Biochemist: The target is the OriC-binding nucleoid-associated protein of Enterobacteriaceae: MTAQEYLLKFRKINSLESLEKLYDHLNYTLTDDQDIINMYRAADHRRAELVSGGRLFDLGQVPKSVWHYVQ

The starting binder is a nanobody: QVQLQESGGGLVEAGGSLRLSCLGSGLFDSNYRVGWFRQAPGKEREFVASIFLLSSRTNYADSVKGRFTISRDNAKNTVYLQMSSLKPEDTAVYYCAGLDPGGTNVWGQGTQVTVSS

The two are predicted to dock like this:
């Protein structure tokens, strides 16, 4: 599954708490290195969107300044 | 052009500690993720740990949680893997990887870690 496909799954979630629950489940169940990496990329991206008031960015296009607010 | 250089591998007794370094030119101040992977003889390569360079968020394989710590030093363009409570099953070639958000990965040459019982 691509990073874009994981991002679309994560975009159905509108809170950091719910995102972290889905992230934790996927981190536990995924075994393929590329799936795990793509999931991490998408989860990081969605965290940045949620801390930006839900603003959507194209994958890889989150402004660097936003990352100061992501935990 | 992104380039990676691992160092710090060696022979260590079980229960011991070792710190691996990944020197990365061209990675820092980008939205790359840096990962450590390992491959034991006759096994598939497996994920060990990663850090997202812009947020410093870390992730660990269950087999290393509580024993390994990934960290970064931006001033030195270096990512570290601090390994403690080492076990013979940690014996592998350890690879540092720069994980591009576009899906292209850059790999180092690997460093051998051998844990003797």
């Amino acid at each position: 599954m691509t990073a874009q496909e994981y991002l679309l799954k994560f975009r159905k979630i509108n809170s950091l708490e719910s995102l972290e629950k889905l992230y934790d489940h996927l981190n536990y169940t995924l075994t393929d290195d590329q799936d795990i990496i793509n999931m991490y990329r998408a989860a990081d991206h969605r965290r940045a969107e949620l801390v930006s008031g839900g603003r959507l960015f194209d994958l890889g296009q989150v402004p660097k300044s936003v990352w100061h607010y992501v935990q | 052009q992104v380039q990676l250089q691992e160092s710090g591998g060696g022979l260590v007794e079980a229960g011991g500690s070792l710190r691996l370094s990944c020197l990365g030119s061209g990675l820092f101040d980008s939205n790359y993720r840096v990962g450590w992977f390992r491959q034991a003889p006759g096994k598939e390569r497996e994920f060990v740990a990663s850090i997202f360079l812009l947020s410093s968020r870390t992730n660990y394989a269950d087999s290393v949680k509580g024993r390994f710590t990934i960290s970064r030093d931006n001033a030195k363009n270096t990512v570290y893997l601090q390994m403690s409570s080492l076990k013979p099953e940690d014996t592998a070639v350890y690879y540092c990887a720069g994980l591009d958000p576009g899906g292209t990965n850059v790999w180092g040459q690997g460093t051998q870690v051998t844990v003797s019982s």

How does it sit?

Structural biologist: The structures and outcomes here are computed predictions, plausible but unmeasured. Numbering runs sequentially along each chain. The nanobody lies mostly against helices. Its framework Phe37 and CDR3 Leu99 rest on target Ile37, while CDR2 Phe52 and Leu54 meet target Trp67. Binder Arg33 and Arg57 form salt bridges with target Asp44 and Glu20, respectively.

Biochemist: How do N31G, R57A and L99T affect binding strength?

Structural biologist: Asn31 grazes target Gly60, Arg57 contacts target Glu20, Arg47 and Gln71, and Leu99 covers target Ile37. Predicted strength decreases, with no reliable pose. Losing a salt bridge and hydrophobic surface may both contribute.

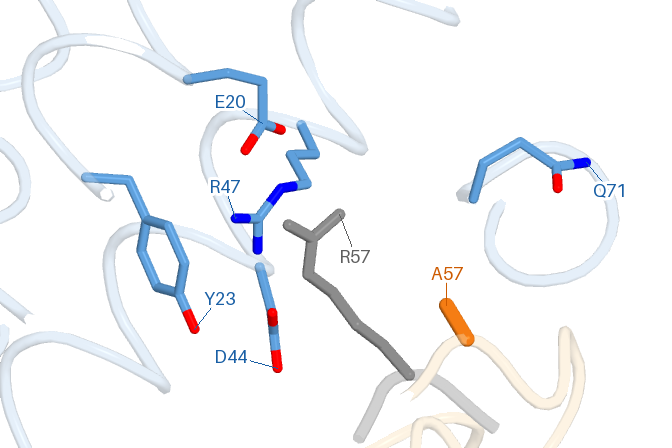
R57A near target Glu20, Arg47 and Gln71, with the old side chain gray, the new orange and target residues blue. Throughout, dashed lines are the polar contacts of just the one model drawn; the text counts only contacts that most of the models share.

Biochemist: Would L99D, G103Y and T104N be worth keeping?

Structural biologist: Leu99 rests on target Ile37, while Gly103 and Thr104 skim target Arg41. No, predicted binding declines. The pose is uncertain, but aspartate probably makes a poor partner for isoleucine.

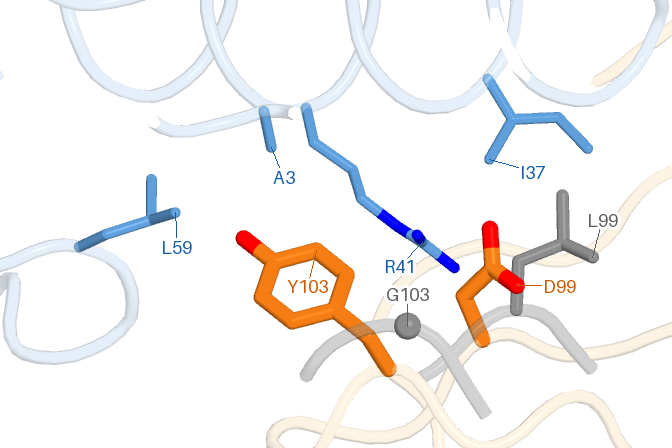
G103Y and L99D overlaid on the earlier pose, near target Ile37 and Arg41.

Biochemist: N31L and L54G replace a light touch on target Gly60 and packing against target Trp67. The consequence?

Structural biologist: Decline, the model predicts. No dependable pose emerges, so contacts cannot say which change matters.

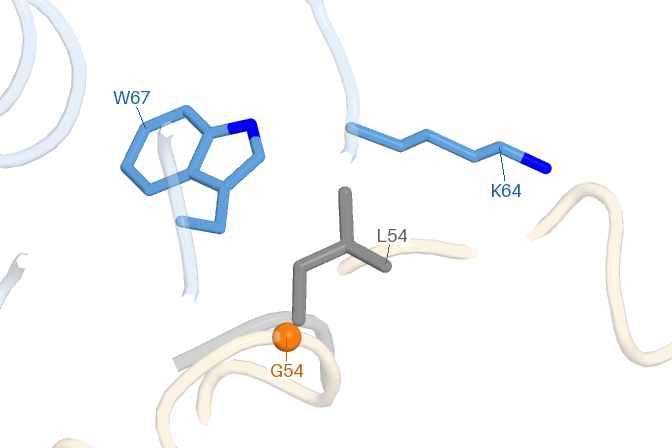
L54G overlaid on the earlier pose, near target Lys64 and Trp67.

Biochemist: Are R33W and L99K favourable or unfavourable?

Structural biologist: Arg33 lies against target Tyr40 and pairs with Asp44; Leu99 meets target Ile37. Unfavourable, as modelled. Placement is unresolved, though removing a charge pair and putting lysine by a hydrophobic patch could both hurt.

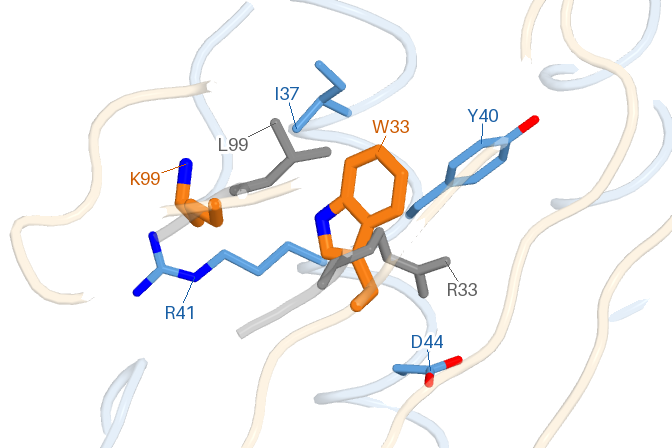
R33W and L99K with target Ile37, Tyr40 and Asp44.

Biochemist: Do R33L, F52Y and S55G reduce affinity?

Structural biologist: Arg33 engages target Tyr40 and Asp44, Phe52 meets target Asp44 and Trp67, and Ser55 brushes target Val70. Yes, predicted affinity falls, without a trustworthy pose. Losing Arg33's charge is again a suspect.

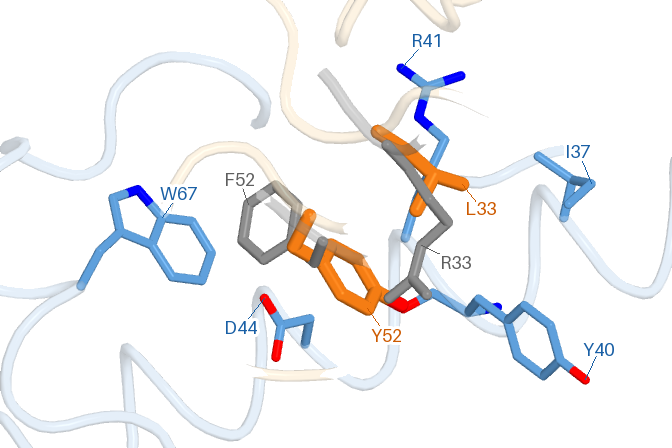
F52Y and R33L with target Tyr40, Asp44 and Trp67.

Biochemist: Do S50F and G103W reduce binding?

Structural biologist: Ser50 and Gly103 only graze target Tyr40 and Arg41, respectively. Yes, computed binding drops, so the starting design stays. The mutant has no clear pose; perhaps the large rings crowd the interface.

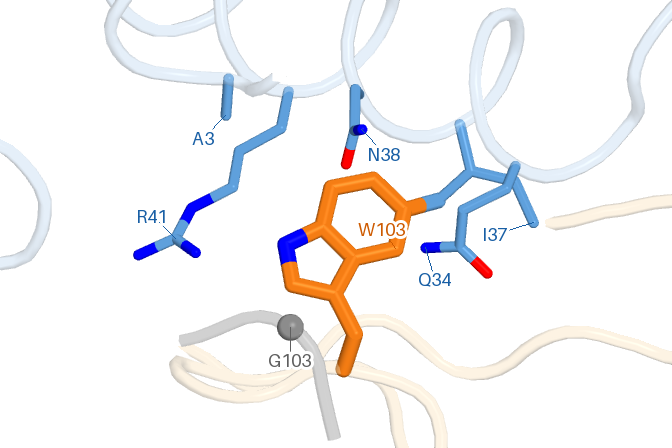
G103W with target Ile37, Asn38 and Arg41.

Biochemist: What do L99F and N105E do to binding strength?

Structural biologist: Leu99 touches target Ile37, and Asn105 hydrogen-bonds to target Gln34 and Arg41. Predicted strength increases greatly, making this the best design so far. Phe99 spans target Ile37, Tyr40 and Arg41, while Glu105 keeps the Gln34 bond and forms a salt bridge with Arg41. Broader packing and complementary charge may both help.

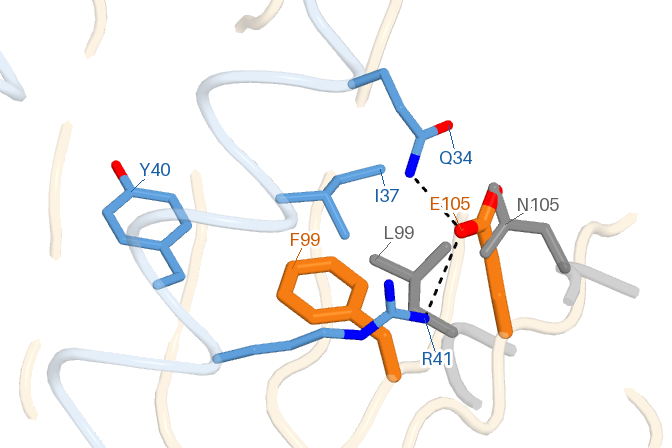
N105E and L99F with target Gln34, Ile37, Tyr40 and Arg41.

Biochemist: Are S30D, D100N and T104A worth adding to that?

Structural biologist: Ser30 has no steady contact; the Asp100 and Thr104 backbones hydrogen-bond to target Arg41. Yes, predicted binding improves, and all three carry forward. Both backbone bonds persist, and Asp30 just reaches target Trp67 and His68. These small differences don't clearly explain the gain.

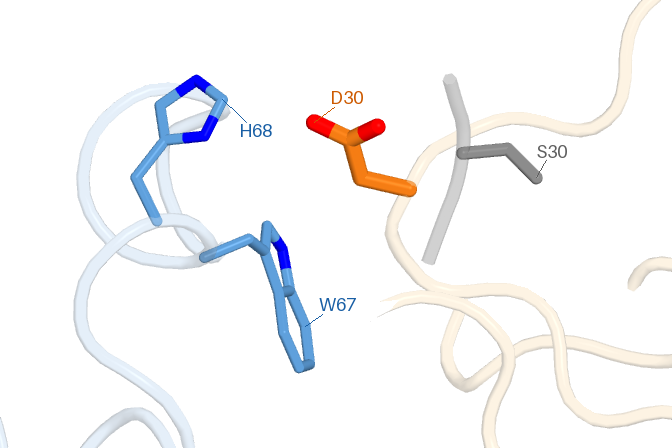
S30D with target Trp67 and His68.

Biochemist: S50H and G103D alter a serine lying against target Tyr40 and a glycine whose backbone bonds to target Arg41. Your brief verdict?

Structural biologist: A large predicted decline. His50 adds a hydrogen bond to Tyr40 and Asp103 keeps the backbone bond, but binder Phe47 loses its packing against Tyr40. The bulkier histidine may disturb its neighbours, though the aspartate could also be responsible.

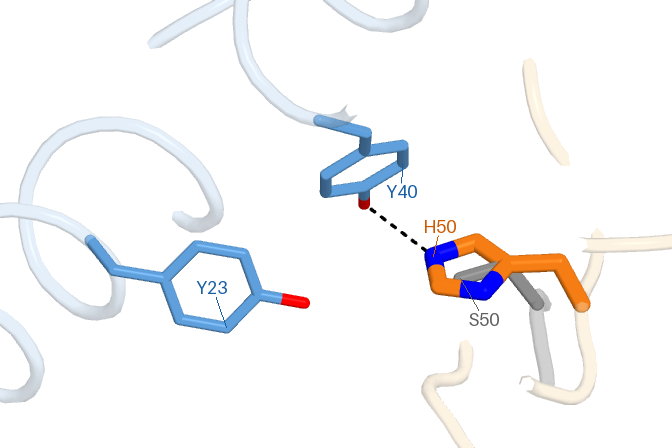
S50H with target Tyr23 and Tyr40.

Biochemist: Is the N31S, L54G and G103L mutant favourable or unfavourable?

Structural biologist: Asn31 and Leu54 lean on target Trp67, and Gly103's backbone bonds to target Arg41. Favourable, by prediction; it becomes the best design so far. Ser31 still meets Trp67, Gly54 loses contact, and Leu103 only skims Arg41. However, binder Phe52 gains target Val70, and binder Phe99 and Pro101 pick up contacts with Arg41. The loops may settle into a better fit.

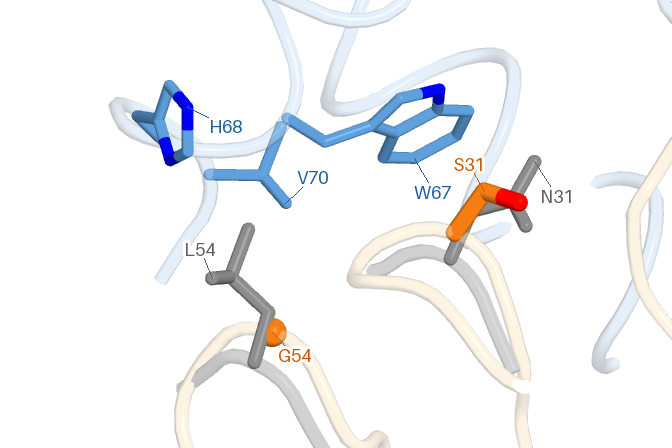
N31S and L54G with target Trp67, His68 and Val70.

Biochemist: Do F52Y and S55N lower affinity?

Structural biologist: Phe52 nestles against target Asp44, Trp67 and Val70, and Ser55 against target Gln71. Yes, expected affinity falls sharply, with no reliable pose. Tyrosine's hydroxyl may fit poorly here, although neither mutant containing it isolates that change.

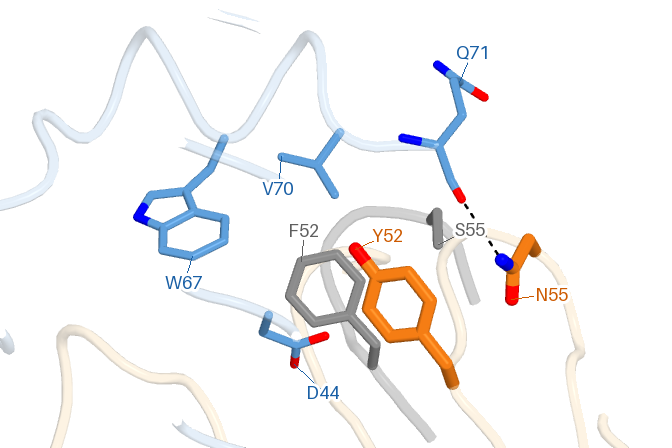
F52Y and S55N with target Asp44, Trp67, Val70 and Gln71.

Biochemist: Do D30Y, S31F and G102N reduce binding?

Structural biologist: Asp30 now hydrogen-bonds to target His68, Ser31 meets target Trp67, and Gly102 skims target Arg41, Leu59 and Gly60. Yes, modelled binding drops steeply. The pose is uncertain; larger side chains may not fit these close approaches.

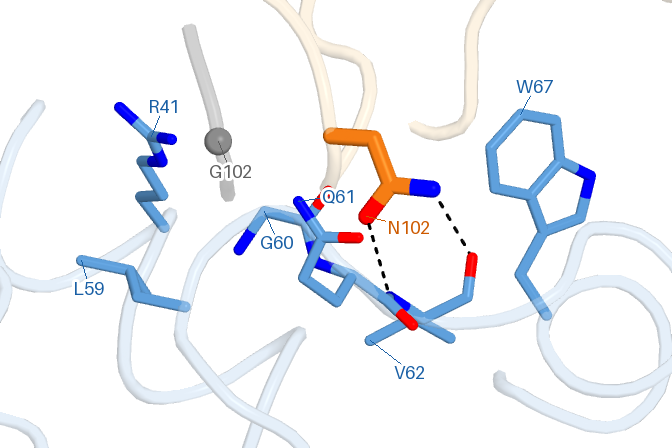
G102N with target Arg41, Leu59 and Gly60.

Biochemist: What is the impact of S31N, F99L and A104T?

Structural biologist: Ser31 touches target Trp67, Phe99 covers target Ile37, Tyr40 and Arg41, and Ala104 grazes that arginine. Predicted binding strength decreases greatly. Asn31 and Thr104 make similar contacts to before, but Leu99 reaches only Ile37. That suggests the ring matters, without proving it.

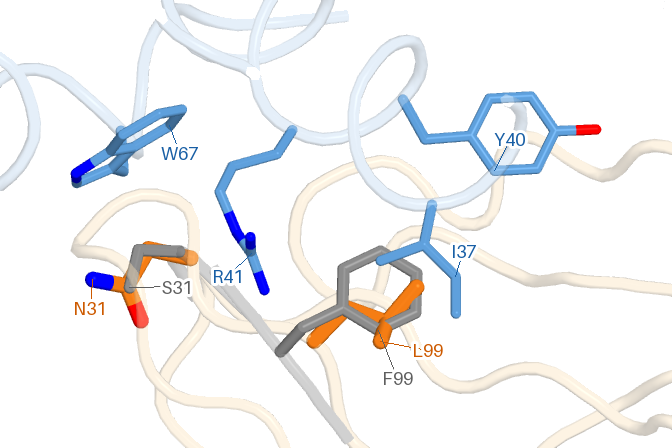
F99L and S31N with target Ile37, Tyr40, Arg41 and Trp67.

Biochemist: Would S55G, N100D and E105D be worth adopting?

Structural biologist: Ser55 meets target Gln71, Asn100's backbone bonds to target Arg41, and Glu105 contacts target Gln34 and Ile37. No, predicted binding declines markedly. Asp105 trades those contacts for a salt bridge with Arg41, while Gly55 and Asp100 retain only glancing touches. Binder Phe99 also loses its Arg41 packing. One charge pair apparently cannot repay these losses.

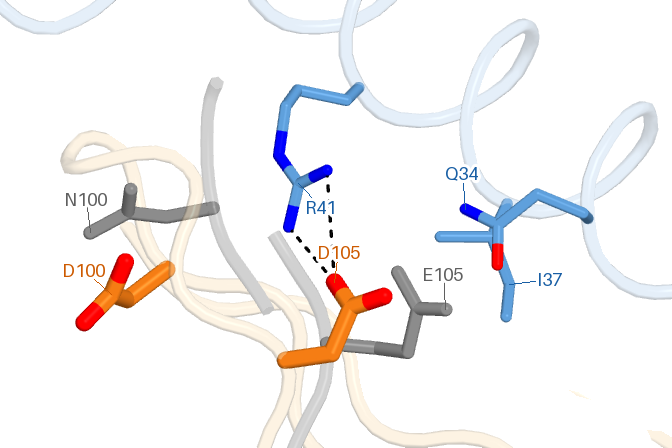
E105D and N100D with target Gln34, Ile37 and Arg41.

Biochemist: Take D30Y, S31Y and P101S. Asp30 bonds to target His68, Ser31 meets target Trp67, and Pro101 sits against target Arg41, His45 and Trp67. In short?

Structural biologist: A steep predicted decline. Tyr30 merely brushes target Lys64, Tyr31 has no steady partner, and Ser101 skims target Gly60 and Trp67. Losing proline's packing and rigidity may compound the CDR1 losses.

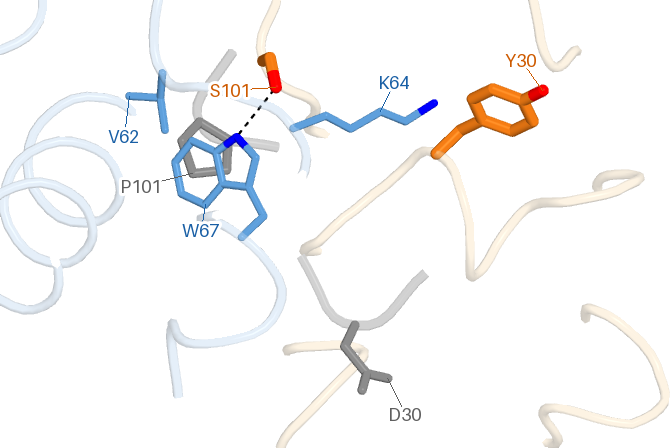
P101S and D30Y near target Val62, Lys64 and Trp67, with the old binder overlaid on the new pose.

Biochemist: Are D30L, S55E and N59L favourable or unfavourable?

Structural biologist: Asp30 bonds to target His68 and Ser55 meets target Gln71. Asn59 lies against target Tyr23 and Tyr40, hydrogen-bonding to the former. Strongly unfavourable, as computed. Leu30 contacts target Trp67 and His68, Leu59 contacts target Asn27 and Tyr40, and Glu55 hardly reaches Gln71. Both hydrogen bonds vanish, as does binder Arg57's bond to Gln71. Hydrophobic contact seems a poor substitute here.

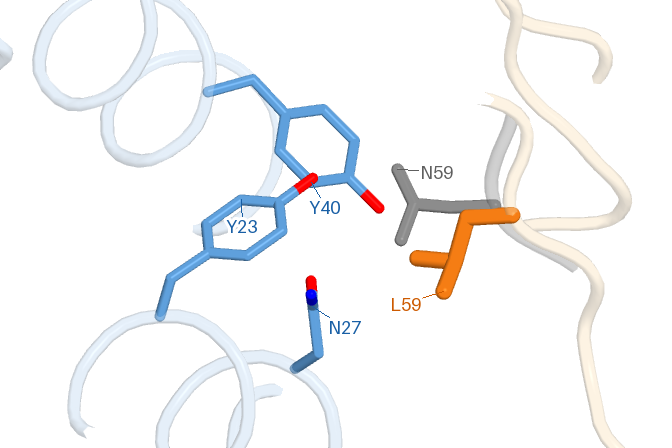
N59L with target Tyr23, Asn27 and Tyr40.

Biochemist: Which design is best overall?

Structural biologist: The one combining S30D, N31S, L54G, L99F, D100N, G103L, T104A and N105E. It has a confidently modelled interface and is predicted to bind far better than the start: QVQLQESGGGLVEAGGSLRLSCLGSGLFDDSYRVGWFRQAPGKEREFVASIFLGSSRTNYADSVKGRFTISRDNAKNTVYLQMSSLKPEDTAVYYCAGFNPGLAEVWGQGTQVTVSS

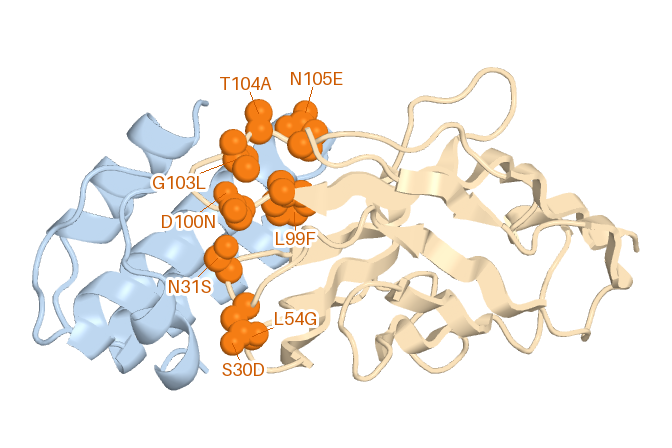
The whole final complex, with the target pale blue, the binder pale orange and side chains differing from the start as orange spheres.

Biochemist: So what does this target want from a binder?

Structural biologist: The changes come in groups, so individual preferences are inferences. The predictions favour phenylalanine at binder position 99, over target Ile37, Tyr40 and Arg41, and at 52, against target Trp67 and Val70. Binder Pro101 links those patches. Around them, polar partners are preferred: binder Arg33 for target Asp44, Arg57 for Glu20, Asn59 for Tyr23, Asp30 for His68 and Glu105 for Gln34.

They also favour small residues at binder positions 31, 50, 55 and 102. They argue against charge at 99, tyrosine at 52, shortening Glu105, and trading hydrogen bonds for hydrophobic bulk.